User: The target is a CARD domain-containing protein from Percomorphaceae.

Target sequence: EKMLKFVRTQFIKSVSEPVLKILLDKLLDQGVITDDEMEPISGTAERADKARDLINTVRRKGTDASLALITALHEEDPFLSDKLFSDKKLE

Starting binder: MSEFEREKKEVLREMERLLLKMIEQGSSKKDIQQVIRLIASIRNNNISYESFKEVKKEVERIAKKVNQ

Computed backbone of the complex, before any changes:
Amino acid sequence: EKMLKFVRTQFIKSVSEPVLKILLDKLLDQGVITDDEMEPISGTAERADKARDLINTVRRKGTDASLALITALHEEDPFLSDKLFSDKKLE
Amino acid sequence: MSEFEREKKEVLREMERLLLKMIEQGSSKKDIQQVIRLIASIRNNNISYESFKEVKKEVERIAKKVNQ
Repeated sequence: EKMLKFVRTQFIKSVSEPVLKILLDKLLDQGVITDDEMEPISGTAERADKARDLINTVRRKGTDASLALITALHEEDPFLSDKLFSDKKLE
Repeated sequence: MSEFEREKKEVLREMERLLLKMIEQGSSKKDIQQVIRLIASIRNNNISYESFKEVKKEVERIAKKVNQ
């Protein structure tokens, strides 16, 4: 929970829709999220709302889900991953 | 469940705690990226036990640096 709290706002602002779609597919394939959780997120039209729903869902599911998102993001968008976790003072 | 799988789960829990501490205290970009890469390596189902042991050694090295 606390780990993704620090990055939540920047993730929502910065993640692209193509990357979001890939992240959703990866998390579903890994069994991190269920089809029932996937459906409302996929059905959300606006990119920022979709990103918000994804990260909130992952945070509620616990730290294993959070690690799965973090590693999947590092694989798919290493620049955003660096920005979120290595840029300590974005305020 | 195999002993190897149990060891991987234990190390991942330790790495989660380490990563959170590193983020909260502002560890270097290089060190944070390395821990994320090591987590991804362990989560890969194809990791050999020999590679896993090398990952554990590197996690311990980073943890000593962070905790000094």

All structures and outcomes here are computed predictions, unconfirmed by experiment.

The first candidate is E16→K. Binder E16, on helix 1, hydrogen-bonds to target T63 and rests against L67. What happens?

Reply: It underperforms the starting design, our baseline, by a wide margin in silico. The binder is no longer placed reliably, perhaps because a long, positive side chain suits this spot poorly.

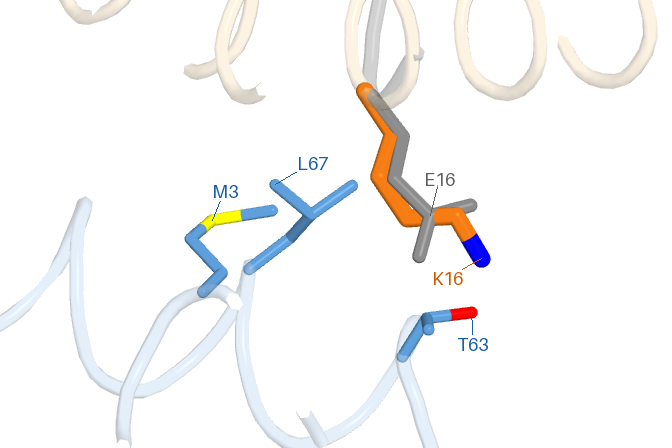
E16→K overlaid on the earlier pose, with the old side chain gray, the new one orange and target M3, T63 and L67 blue. The close-ups each come from a single predicted structure, whose polar contacts are dashed; only those that persist from model to model count as bonds in the text.

User: What about E16→G with L20→A? L20, also on helix 1, touches target K2 and M3.

Reply: The result is about level, so the baseline stays. G16 grazes target M3 and L67, and A20 keeps M3, which binder L19 loses. Neither original side chain seems essential.

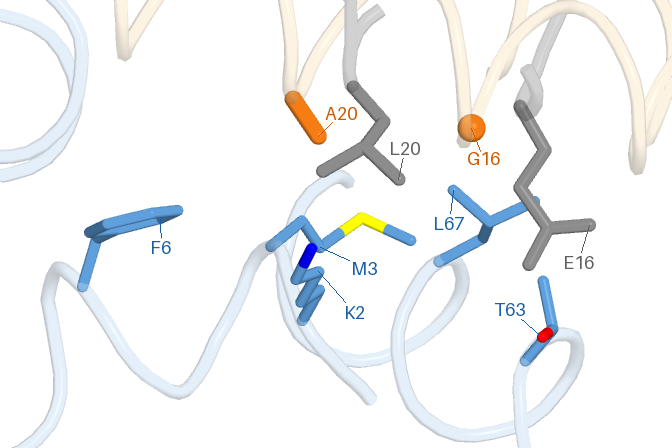
E16→G and L20→A near target K2, M3, T63 and L67.

User: And E16→D, E24→S and R43→N? Besides E16's contacts, E24 brushes target K2 and F6, while R43, on helix 2, meets target A68.

Reply: This candidate underperforms heavily. With no dependable placement, the loss cannot be traced to any one edit.

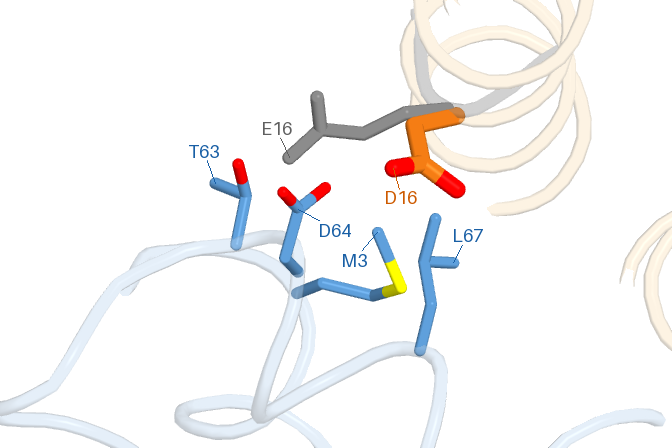
E16→D overlaid on the earlier pose, near target T63, D64 and L67.

User: What does L20→E do, where leucine lies against target K2 and M3?

Reply: It roughly ties the baseline and is not kept. E20 retains target K2 but loses M3, so favorable charge may offset lost hydrophobic contact.

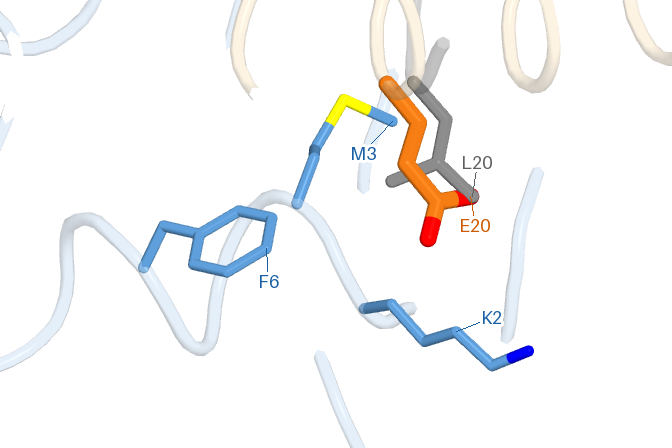
L20→E beside target K2, M3 and F6.

User: And K29→S on helix 2, where lysine leans on target D82 and S86?

Reply: Little changes, and the baseline stands. Serine hydrogen-bonds to both residues, apparently an even trade.

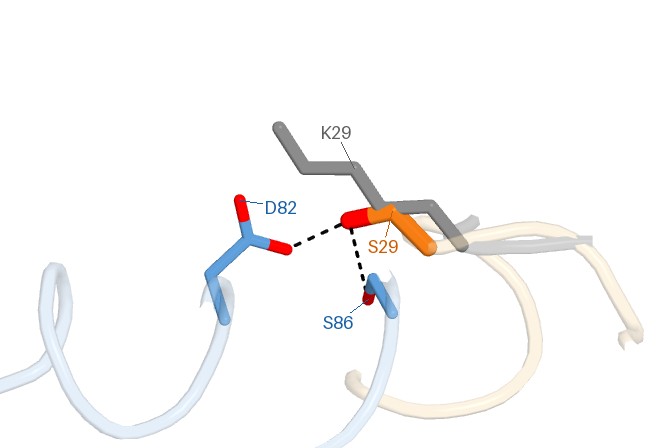
K29→S with target D82 and S86.

User: Suppose K29→S comes with E16→A, replacing the glutamate at target T63 and L67?

Reply: The pair outperforms in silico and becomes the baseline. A16 touches target L67, S29 bonds to target D82's side chain and backbone, and binder Q33 shifts its hydrogen bonding from target D82 to H74 and S81. Since K29→S alone is neutral, alanine probably matters, perhaps jointly with serine. It favors helices and offers a small nonpolar surface that glycine lacks.

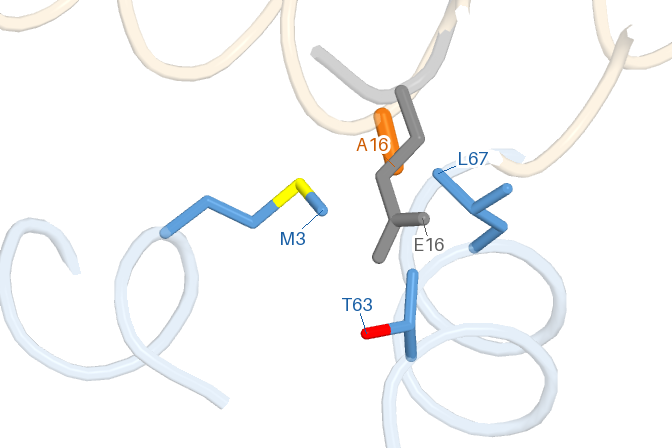
E16→A near target M3, T63 and L67.

User: Next is R43→F. The arginine now hydrogen-bonds to target Q30 and contacts A68.

Reply: It sharply underperforms the new baseline, and the binder's position becomes uncertain. A rigid ring presumably cannot replace arginine's flexible, polar reach.

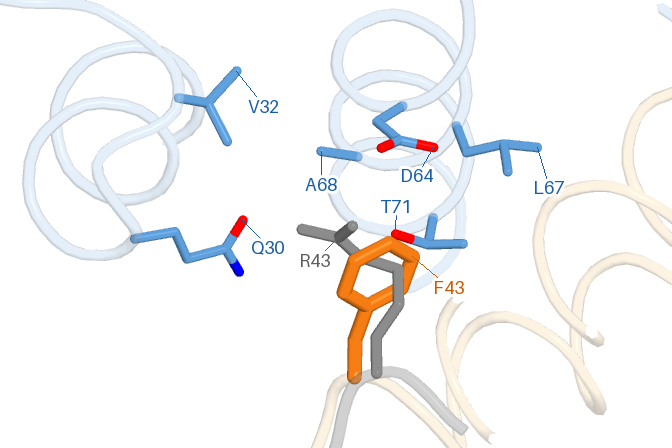
R43→F among target Q30, D64, A68 and T71.

User: How does L20→E fare on this baseline, where leucine touches target K2 and F6?

Reply: Here it outperforms and is carried forward. E20 lies against target K2 and M3, and binder E24 gains a salt bridge to K2, though binder L19 loses M3. Negative charge near that lysine plausibly helps, but the earlier tie shows that the benefit depends on context.

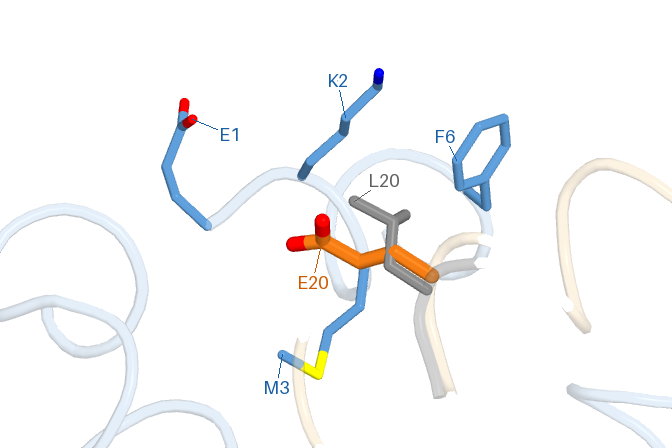
L20→E beside target E1, K2, M3 and F6.

User: What about L12→V, E24→S and Q33→V? L12 touches target L67, E24 meets target K2 and F6, and Q33 bonds to target H74 and S81.

Reply: Together they underperform badly. V12 only skims target L67, V33 skims target H74 and D82, and S24 has no stable partner. Binder S29 also loses its bonds to D82. The shorter side chains probably fall short of the surface, though their effects cannot be separated.

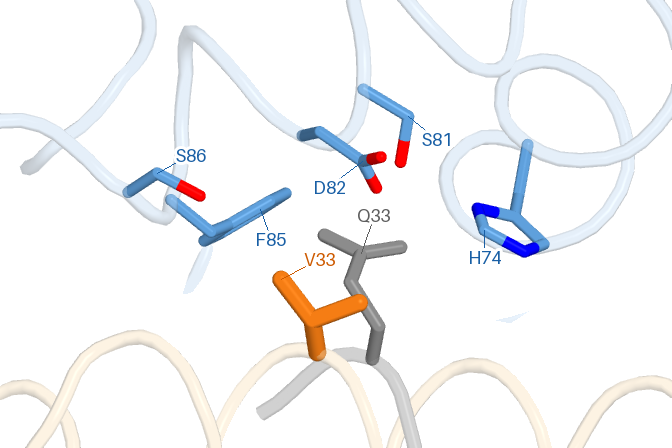
Q33→V near target H74, S81 and D82.

User: And E20→N, I32→V and R37→L? E20 contacts target K2 and M3, while on helix 2, I32 meets target F85 and R37 target H74.

Reply: This candidate outperforms, and all three edits enter the baseline. N20 keeps target M3, V32 touches target F85 and S86, and L37 hardly reaches H74. Binder L19 gains target I70, while binder I23 loses F6, E24 its salt bridge and S29 its backbone bond. The helices may settle more favorably, but no edit can be credited alone.

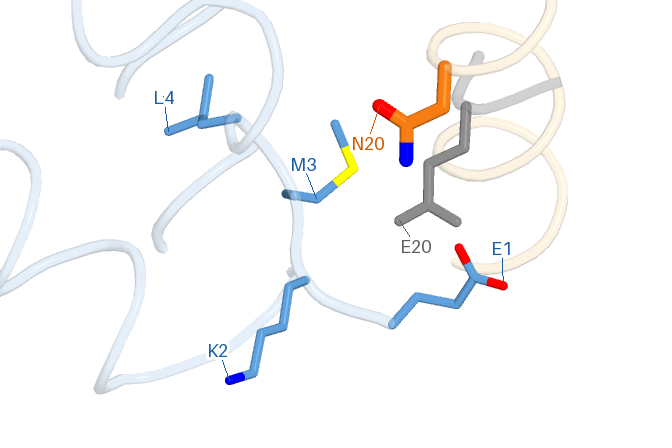
E20→N near target K2, M3 and L4.

User: What happens with I36→S? This helix 2 isoleucine nestles among target I70, T71, H74 and F85.

Reply: It underperforms severely, leaving no trustworthy arrangement of the complex. Serine is likely too small and polar for this largely hydrophobic patch.

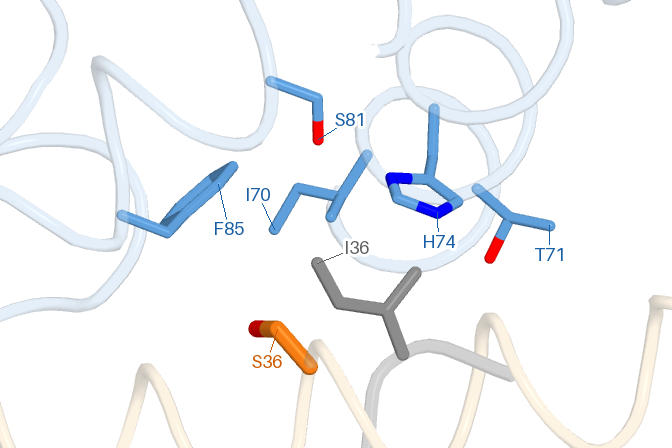
I36→S amid target I70, T71, H74 and F85.

User: And N20→Q with E24→P? N20 touches target M3, and E24 now has no lasting contact.

Reply: The pair greatly underperforms. Q20 still meets M3 and P24 makes no stable contact, but binder L19 loses target I70. Proline may distort the end of helix 1, although glutamine could contribute.

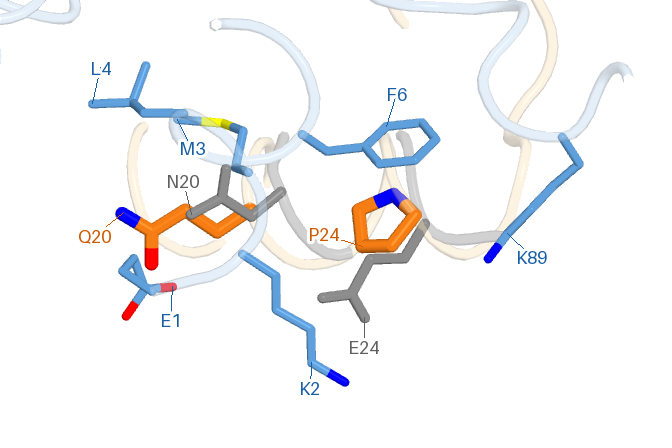
N20→Q and E24→P near target K2, M3 and F6.

User: How about S28→N and R43→K? S28, in the binder's loop, grazes target S86. R43 forms a salt bridge with target D64 and touches A68.

Reply: This one underperforms. K43 preserves both interactions, while N28 loses the faint loop contact. Such small differences do not clearly explain the drop.

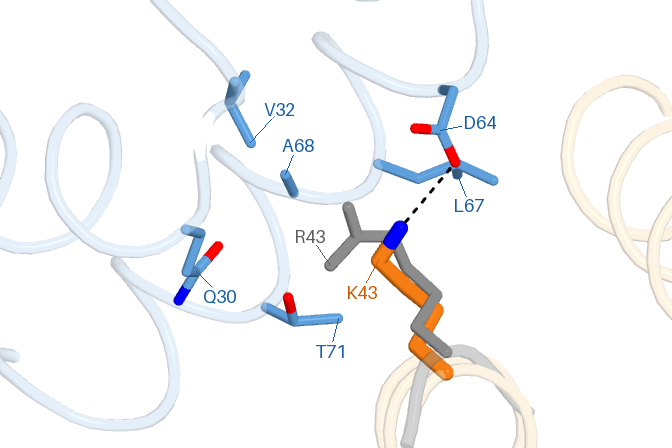
R43→K near target Q30, D64 and A68.

User: What of L37→H, where leucine only brushes target H74?

Reply: It underperforms by a large margin. H37 is just as peripheral, but binder L19 loses target I70, Q33 trades packing for a hydrogen bond with H74, N20 bonds to target M3's backbone and S29 touches target S86. The cost may be indirect, through a shifted fit.

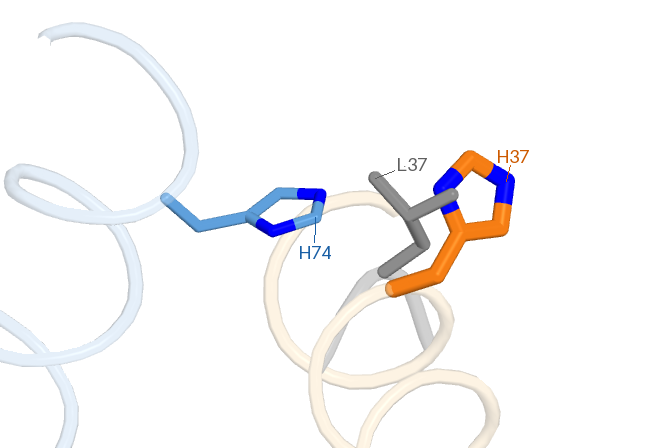
L37→H beside target H74.

User: And A16→V with R17→V? A16 sits against target M3 and L67, while R17 has no consistent partner.

Reply: They underperform markedly. V16 adds target T63, V17 stays unengaged, and binder L19 loses target I70. Branched valines may weaken the helix, or extra bulk may displace it.

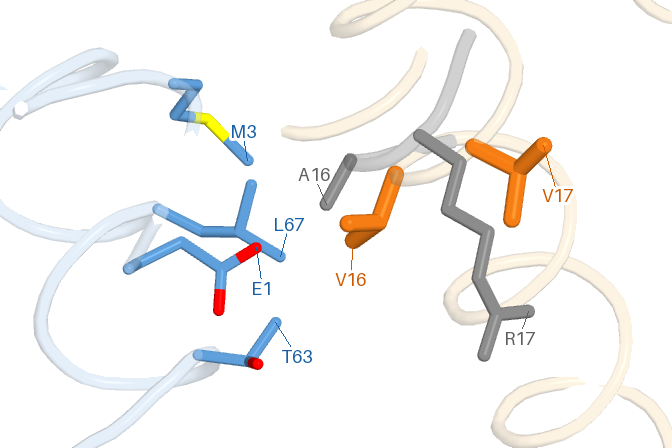
A16→V and R17→V near target M3, T63 and L67.

User: Next come I23→L, S27→A and V32→I. I23 touches target F85, loop residue S27 skims target S86, and V32 meets both.

Reply: The candidate strongly underperforms. L23 adds target M3 and F6, A27's backbone bonds to target K88, and binder R13 pairs with target D64. However, I32 keeps only F85, and binder L19 loses target I70. Added contacts apparently need not mean a better fit.

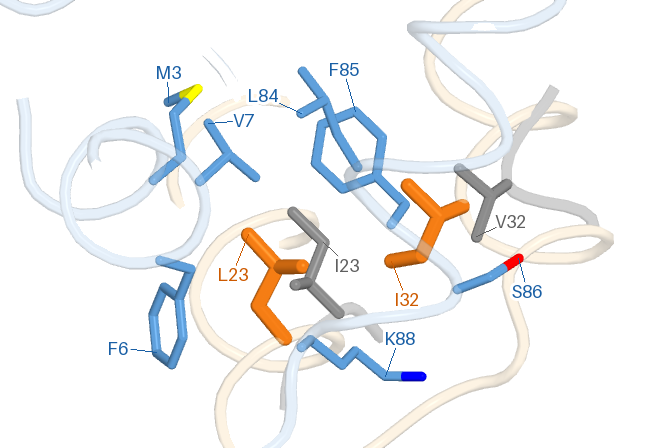
I23→L and V32→I among target M3, F6, F85 and S86.

User: What about N20→L, V32→M and Q33→R? N20 meets target M3, V32 target F85 and S86, and Q33 touches target H74 and bonds to D82.

Reply: In silico, the trio underperforms steeply. L20 moves to target K2 and F6, M32 keeps F85, and R33 retains H74 while forming a salt bridge with D82. Binder L19 again loses target I70, so longer side chains may be nudging the helices aside.

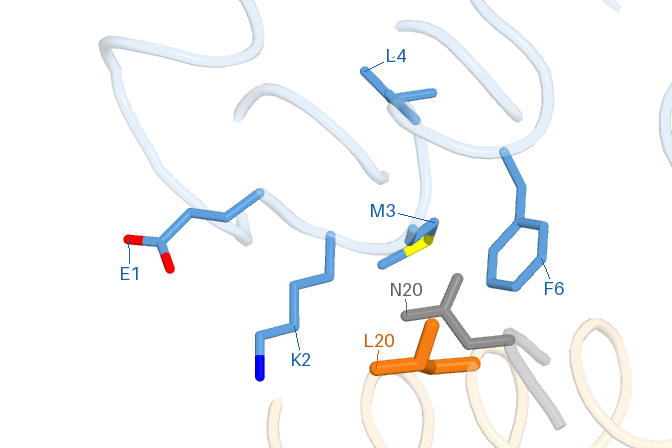
N20→L near target K2, M3 and F6.

User: And A16→F, E24→Y and Q33→Y? A16 contacts target M3 and L67, E24 is unengaged, and Q33 meets target H74 and D82.

Reply: They underperform drastically, with no reliable placement. Crowding by the rings at 16 or 33 is a plausible cause.

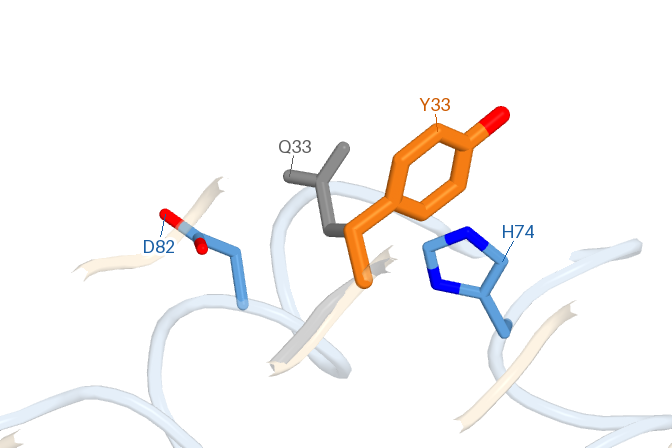
Q33→Y overlaid on the earlier pose, beside target H74 and D82.

User: How do L12→M, R17→N and E24→Y fare? Only L12 has a stable partner, target L67.

Reply: This candidate underperforms the baseline. M12 merely grazes target D64 and L67, and N17 and Y24 find no lasting contact. Looser packing at 12, or asparagine's weak helix preference, could be responsible.

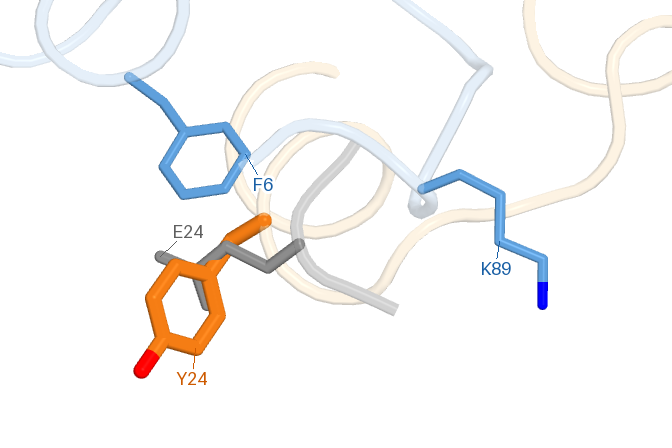
E24→Y near target F6 and K89.

User: Which design is best overall, and what does this target want?

Reply: The tenth candidate is best, far outperforming the start in silico with a confidently predicted interface. Its net edits are E16→A, L20→N, K29→S, I32→V and R37→L.

Final binder: MSEFEREKKEVLREMARLLNKMIEQGSSSKDVQQVILLIASIRNNNISYESFKEVKKEVERIAKKVNQ

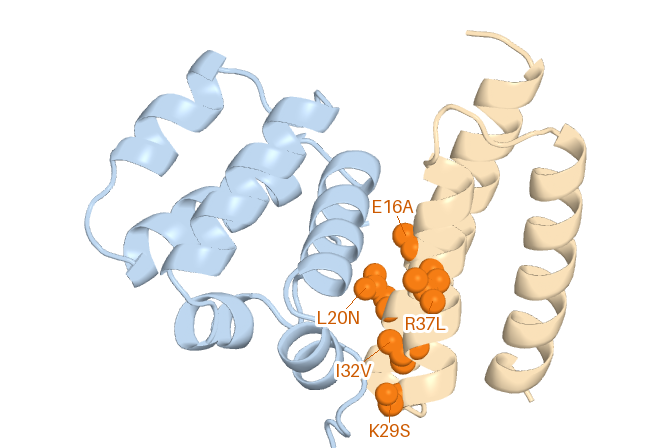
The final complex, with the target pale blue, the binder pale orange and side chains that differ from the start as orange spheres.

The predictions favor a hydrophobic center on helix 2, with binder I36 against target I70, T71, H74 and F85, flanked by V32, I39 and A40. Helix 1 adds nonpolar L12, L19 and I23, at target L67, I70 and F85 respectively. Many underperforming candidates lose the L19 contact, though its role is never isolated.

Around this center, they favor a small alanine at binder position 16, hydrogen-bonding S29 and Q33 facing target D82, and a long, positive R43 by target D64. Position 20 accepts several side chains, depending on context.

They disfavor lysine at 16, serine at 36, histidine at 37 and phenylalanine at 43. Combined edits suggest, less firmly, avoiding added bulk at 16, proline at 24 and replacements for Q33.